Reading mutations in a nanobody against a Paenibacillus protein

The target is an endospore appendages core domain-containing protein from Paenibacillus, possibly just one domain of it: MLASGRIFQRCGEAARIYYEAPDAPASAIVRIDNDTRCTMVVRIEQQRGRELGGTVEQGQQVSFAAPSLIRVKIECPGSSGICKGFYRIQLLR

The binder is a nanobody that starts as: QVQLVESGGGLVQAGGSLRLSCAASGSVVSTNTMGWYRQAPGKQRELVAAIFSNGSTYYADSVKGRFTLSRDNAKNTVYLQMNSLKPEDTAVYYCNVWRRPDYWGQGTQVTVSS

Predicted complex (target, then binder):
Amino acid sequence: MLASGRIFQRCGEAARIYYEAPDAPASAIVRIDNDTRCTMVVRIEQQRGRELGGTVEQGQQVSFAAPSLIRVKIECPGSSGICKGFYRIQLLR
Amino acid sequence: QVQLVESGGGLVQAGGSLRLSCAASGSVVSTNTMGWYRQAPGKQRELVAAIFSNGSTYYADSVKGRFTLSRDNAKNTVYLQMNSLKPEDTAVYYCNVWRRPDYWGQGTQVTVSS
């Protein structure tokens, strides 16, 4: 199953949730595409194991393997501007 | 449960340097994302620097080239070396570890006079 959508928020705003598991945690591959100048700071919350995190710089595409994905949060630290891109969550069965 | 204790804040003239420390009570520094946030009066708390669980780092644009985050896994401690300090760096600096829920230190005041 695939969940995807647009990332859109202001740089400097608090982190936004772009995915939340509806019931049980899922094994997933999370891809984040950054179409903006603001760095995206990605936080992958998991039920088991460590929370994953990293940056996605302007023009990058980064994938995270999350065995027990609960939530995907994105913050775009910075002074101003629009933080935009695309997220894709491929659930593994 | 994890306790985080910041130290190293103080008053410094513009252009000066400070080194902040964050000592963790548990073995969390090597395996978790550790962050430094700051909050100036009347502003929202902002992420200044982070070292992610995979070892990669993030720095806010306003501090790149001036601040350096490092960790000492043996001491279960992270450091923030702050060079070329500016009055706009004045804030309370908080250490944080990404857990569920997050753990936060008490904060340490940094004041940069012009």

The site lies across several strands of the target and their neighboring loops. Val41, Gly53, Gly54, Thr55 and Pro77 form an uncharged patch, beside a charged area that includes Arg43, Glu45, Glu51 and Arg71. Residues are numbered sequentially along each chain, not by an antibody scheme.

Every structure and outcome here is computed, and nothing has been measured. Each mutant is compared with the parent sequence, meaning the best design so far, and all mutations are in the binder.

Does Y58G weaken or strengthen predicted binding?

Result: it weakens it. Tyr58, in the binder's CDR2 loop, lies against the target's Thr39, Val41, Thr55 and Pro77. Glycine has no side chain to cover that surface, which may be why the mutant cannot be placed reliably.

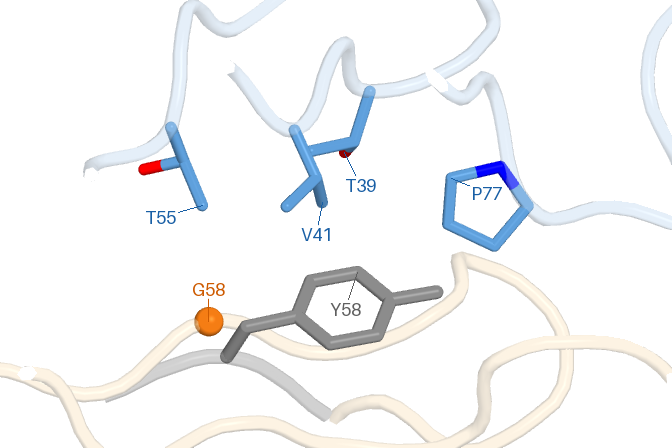
Y58G near the target's Thr39, Val41, Thr55 and Pro77, with the old side chain gray, the new one orange and target residues blue, as in all close-ups. Here and below, any dashes link polar atoms that lie close in one sampled model; the discussion ignores those that don't recur across predictions.

Does R100Y retain, exceed or fall short of the parent's modelled binding?

Result: it falls far short. Arg100, in CDR3, rests against the target's Glu45 but also near the like charge of the target's Arg71. Tyrosine removes that repulsion, yet leaves the binding position uncertain. A bulky, rigid ring may fit poorly among these charged groups.

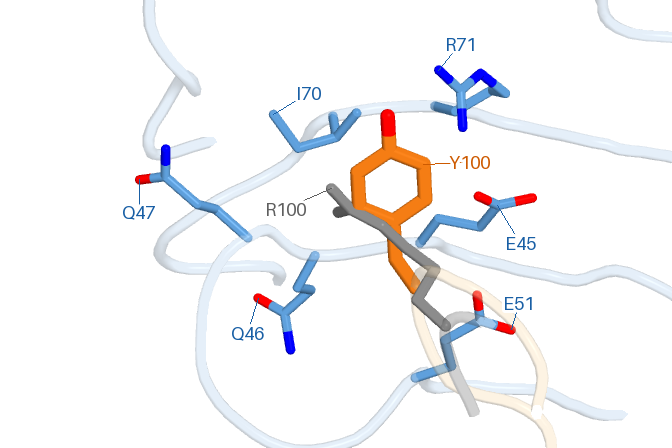
R100Y with target residues including Glu45, Glu51 and Arg71.

Is T31S likely to strengthen binding?

Result: no, it is predicted to be about neutral. Thr31, in CDR1, leans on the target's Arg50, while serine only grazes it. The lost methyl group seems to matter little, and the parent keeps threonine.

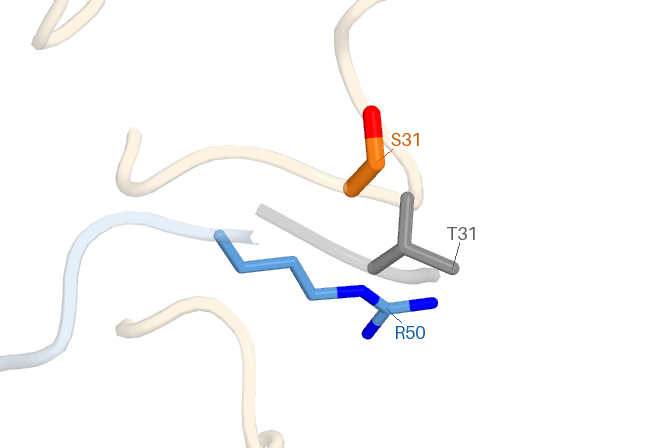
T31S beside the target's Arg50.

Does F52V make the binder less effective in the prediction?

Result: yes, much less effective. Phe52, in CDR2, covers the target's Val41, Gly53, Gly54 and Thr55. Glycines leave a strand's backbone exposed, offering a flat bed for an aromatic ring. Short, branched valine probably cannot span it, and no dependable complex emerges.

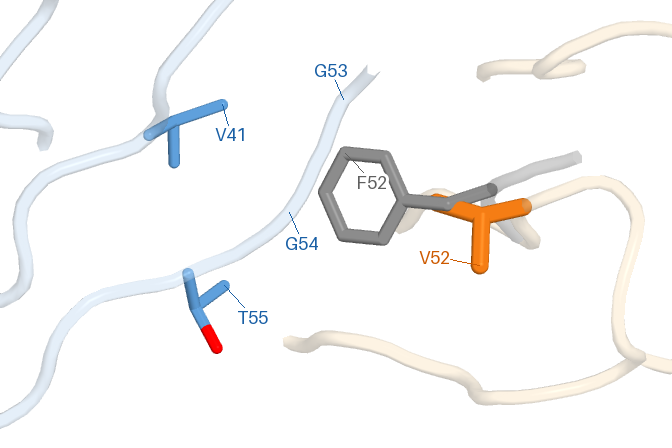
F52V laid onto the parent's pose, with the target's Val41, Gly53, Gly54 and Thr55.

How does D102W rate as a change to expected binding?

Result: very harmful, most likely. Asp102, in CDR3, forms a salt bridge with the target's Arg43. Tryptophan removes the negative charge and adds considerable bulk, and either could explain why the modelled arrangement becomes unreliable.

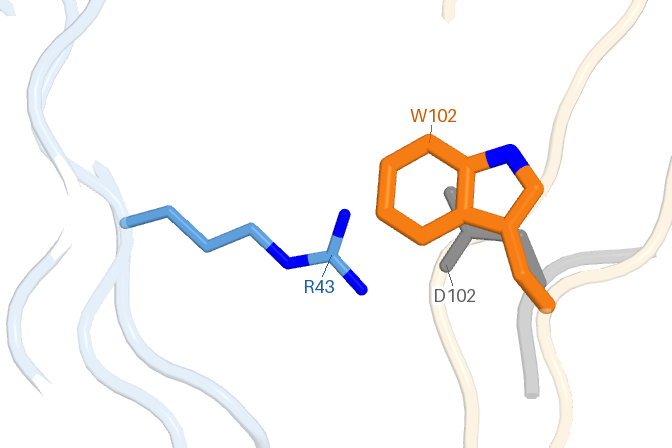
D102W laid onto the parent's pose, with the target's Arg43.

Is F52L harmful or helpful to the modelled complex?

Result: harmful. The binder adopts a different pose, in which residue 52 leaves the patch around the target's Gly53 and Gly54 and meets Ile29 and Ser63 instead. Together with the valine mutant, this suggests that the patch calls for a flat ring as well as hydrophobicity.

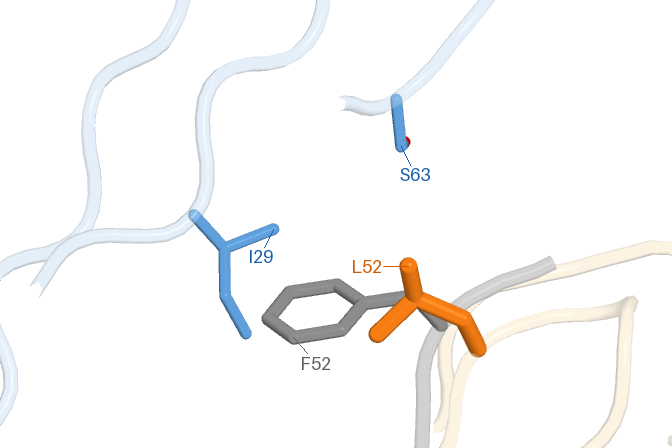
F52L with the target's Ile29 and Ser63, the parent laid onto the mutant's pose.

Does S53Q strengthen or weaken computed binding?

Result: it weakens it greatly. The binder's Ser53, in CDR2, just brushes the target's Glu51, and with glutamine the binder has no well-defined placement. So light a contact does not explain the loss, though there may be little room for a longer side chain.

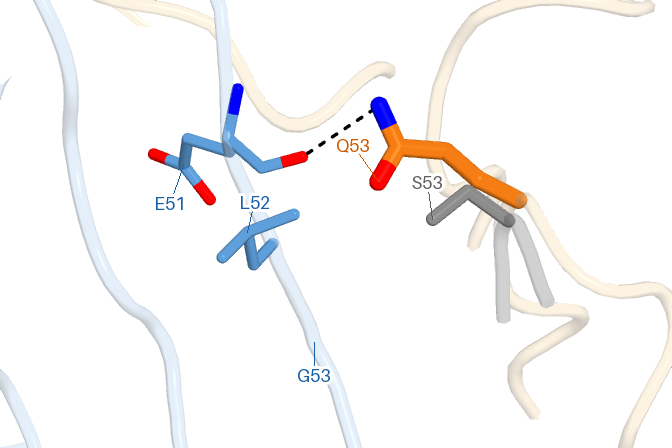
S53Q with the target's Glu51, Leu52 and Gly53.

Does W98E match, surpass or trail the parent in predicted binding?

Result: it trails far behind. Trp98, in CDR3, presses against the target's Val41 and Arg43. Glutamate could in principle pair with that arginine, but no trustworthy complex appears. The broad ring, which suits both a nonpolar neighbor and a positive one, seems more valuable than an opposite charge.

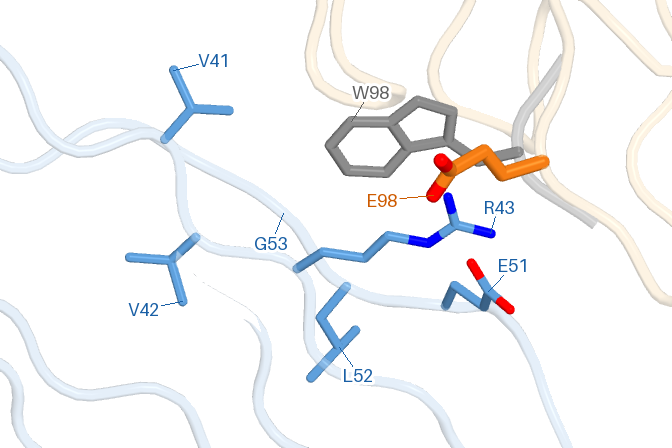
W98E laid onto the parent's pose, with target residues including Val41, Arg43 and Glu51.

Would Y58W be expected to strengthen binding?

Result: no, it is predicted to weaken it sharply. Tryptophan keeps an aromatic ring where Tyr58 meets the target's Thr39, Val41, Thr55 and Pro77, yet the pose becomes doubtful. Since glycine also does worse, this spot seems to need a particular size and shape.

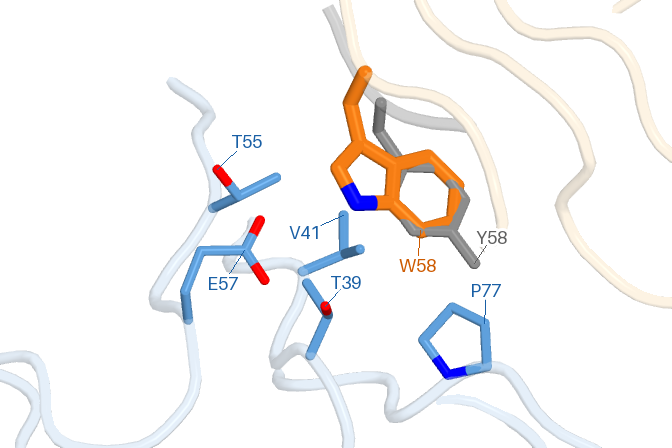
Y58W with the target's Thr39, Val41, Thr55, Glu57 and Pro77.

Does Y58S leave the binder less effective in the model?

Result: yes, less effective. Serine keeps a hydroxyl but loses the ring, and the binder docks differently, with residue 58 against the target's Ile29. A hydroxyl on a short side chain appears unable to replace tyrosine's coverage of the original patch.

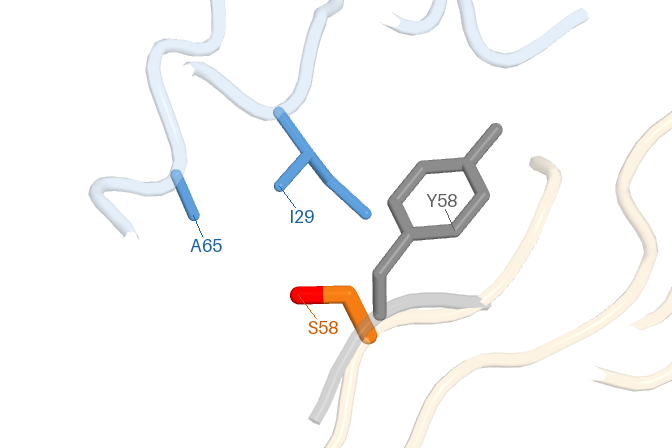
Y58S with the target's Ile29 and Ala65, the parent laid onto the mutant's pose.

How should T31E/F52I/R99S be rated for predicted binding?

Result: harmful, most likely. The binder takes another pose. Residue 31 loses the target's Arg50 and finds no stable partner, while residue 52 moves to the target's Ser63. Residue 99, in CDR3, gives up a backbone hydrogen bond to the target's Arg43 and only skims its Arg31. Losing the Phe52 ring fits the earlier results, but the three effects cannot be separated.

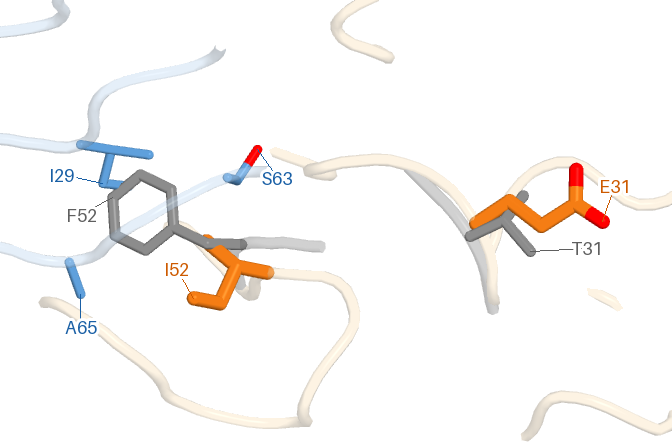
The F52I and T31E mutations with the target's Ile29, Ser63 and Ala65, the parent laid onto the mutant's pose.

Does R99G help or harm the predicted complex?

Result: it helps. Residue 99 bonds to the target's Arg43 through its backbone, so glycine keeps that hydrogen bond. Next door, the binder's Arg100 now rests against the target's Gln47, hydrogen bonds to its backbone, and is no longer close to the target's Arg71. Glycine's flexibility may let the loop settle more comfortably. This mutant becomes the parent sequence.

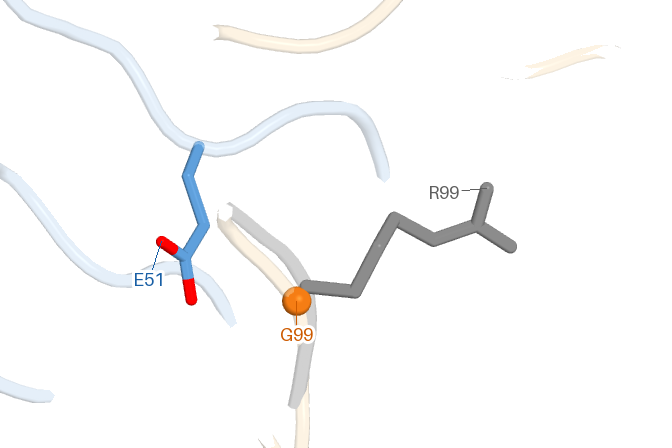
R99G with the target's Glu51.

Does P101I weaken or strengthen modelled binding?

Result: it weakens it greatly. Neither proline nor isoleucine at this CDR3 position keeps steady contact with the target, but the neighbors change. Gly99 loses its bond to the target's Arg43, and Arg100 loses one to the backbone of the target's Gln46. The binder's Leu47 gains contact with the target's Glu75 and Asp102 escapes the like charge of its Glu51, apparently without compensating. Proline may be holding this version of the loop in shape.

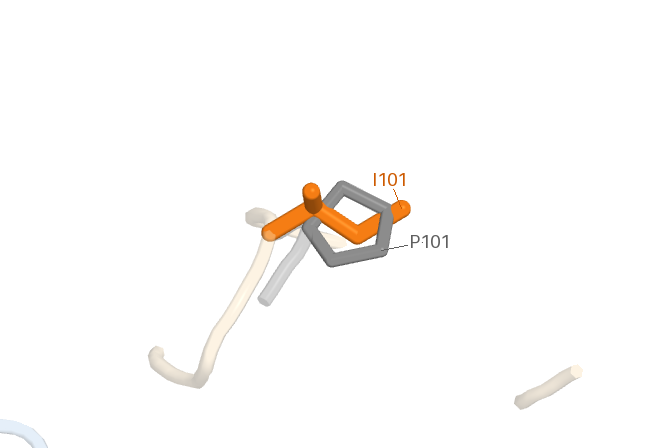
P101I, the parent laid onto the mutant's pose, with no target residue close enough to draw.

Does M34V retain, exceed or fall short of the parent's computed binding?

Result: it exceeds it. Residue 34, in CDR1, has no lasting target contact before or after. Elsewhere, the framework residue Tyr37 gains a hydrogen bond to the target's Glu75, while Leu47 and Trp98 lose contact with the target's Val41. The effect seems indirect, perhaps through the nanobody's internal packing. The parent sequence now carries M34V and R99G.

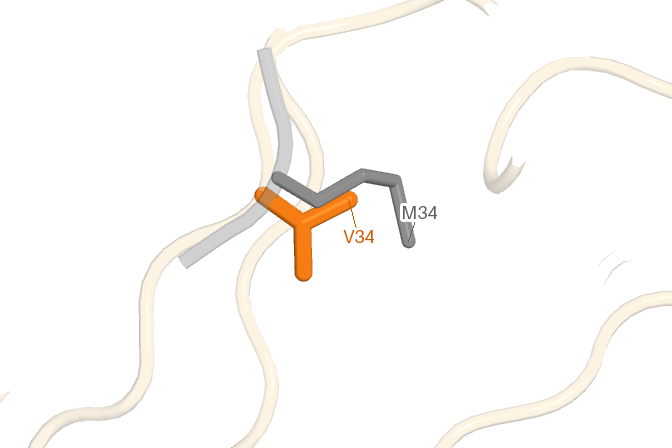
M34V, with no target residue close enough to draw.

Is T31W/F52Q/W98E likely to strengthen binding?

Result: no, it is predicted to weaken it severely. In the parent, Thr31 lightly touches the target's Arg50, Phe52 covers the glycine patch, and Trp98 lies against the target's Arg43 and Gly53. The mutant has no credible placement. Replacing two interface rings with polar side chains is a plausible cause, though no single mutation can be blamed here.

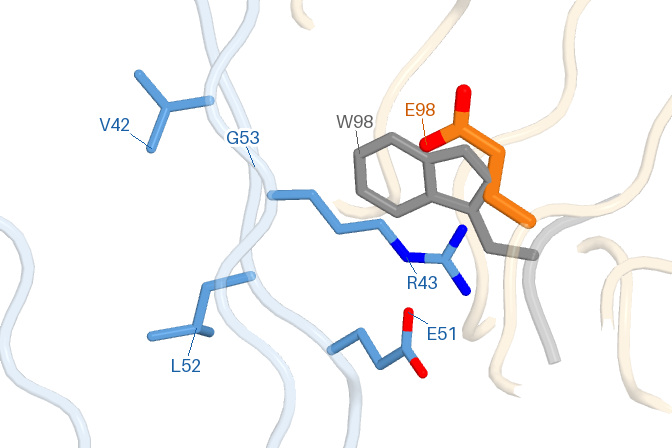
The W98E mutation laid onto the parent's pose, with target residues including Arg43, Glu51 and Gly53.

Does G99R/R100G/P101I make the binder less effective in the prediction?

Result: no, far more effective. The pose shifts. Residue 99, arginine again, trades its backbone bond to the target's Arg43 for a light touch on Glu45. Residue 100 gives up a salt bridge with the target's Glu51 and a bond to the Gln46 backbone, and as glycine it hydrogen bonds to Glu45 through its own backbone. Ile101 makes no steady contact. Trp98 leaves the target's Gly53, and Asp102 loses its salt bridge with the target's Arg43.

Meanwhile CDR1 gains hydrogen bonds: Thr31 backbone to backbone with the target's Glu51, Asn32 to the same residue, and Thr33 through its backbone to the target's Arg43. Removing the Arg100 side chain may free Glu51 for CDR1, but credit belongs to the combination. All three mutations are kept, including P101I, which alone was very harmful in an earlier parent.

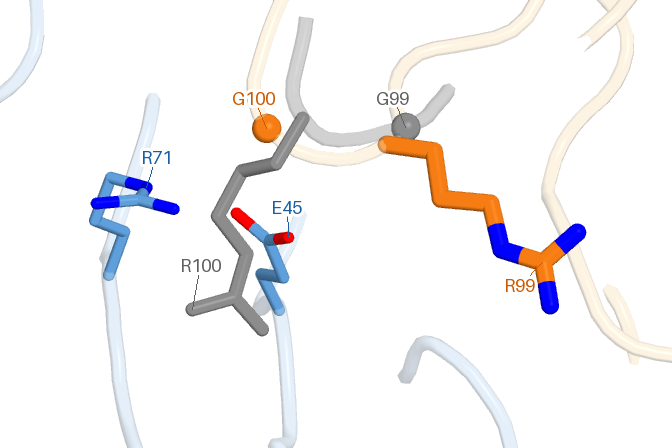
The R100G and G99R mutations with the target's Glu45 and Arg71, the parent laid onto the mutant's pose.

The best design overall differs from the start by M34V/R100G/P101I. It is predicted to bind far better, with a confidently modelled interface, and its sequence is: QVQLVESGGGLVQAGGSLRLSCAASGSVVSTNTVGWYRQAPGKQRELVAAIFSNGSTYYADSVKGRFTLSRDNAKNTVYLQMNSLKPEDTAVYYCNVWRGIDYWGQGTQVTVSS

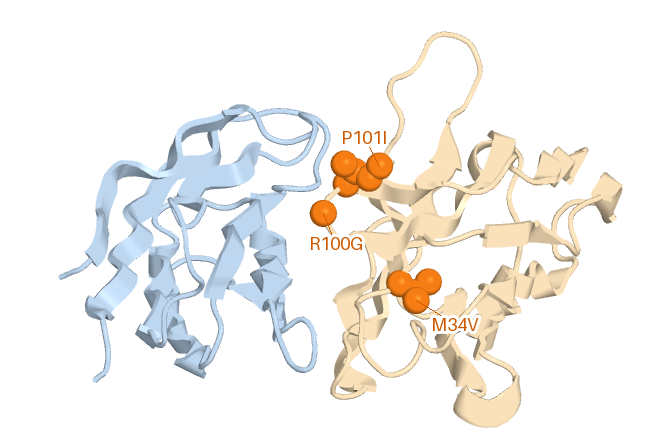
The whole final complex, with the target pale blue, the binder pale orange and side chains that differ from the start as orange spheres.

For this target, the predictions favor three aromatic anchors on the binder. Phe52 covers the target's Val41 and Gly53 to Thr55, and Tyr58 covers Thr39, Val41, Thr55 and Pro77, with the binder's Leu47 alongside. Trp98 ends up across the target's Arg43, Ile44, Glu45, Arg71 and Lys73.

Around these, the predictions favor polar partners for the target's charged residues. The binder's Thr31, Asn32, Thr33 and Ser53 hydrogen bond to Glu51, Thr33 and Asn96 to Arg43, Tyr37 to Glu75, and the Gly100 backbone to Glu45. Asp102 supplies a negative charge, finally paired with the target's Lys73.

The predictions disfavor losing the rings at 52, 58 or 98, enlarging 53 or 58, and putting bulky aromatics at 100 or 102. Positions 34 and 101 matter without steady target contact, and positions 99 to 101 are best judged together, since a mutation that is costly in one loop can belong to a better one.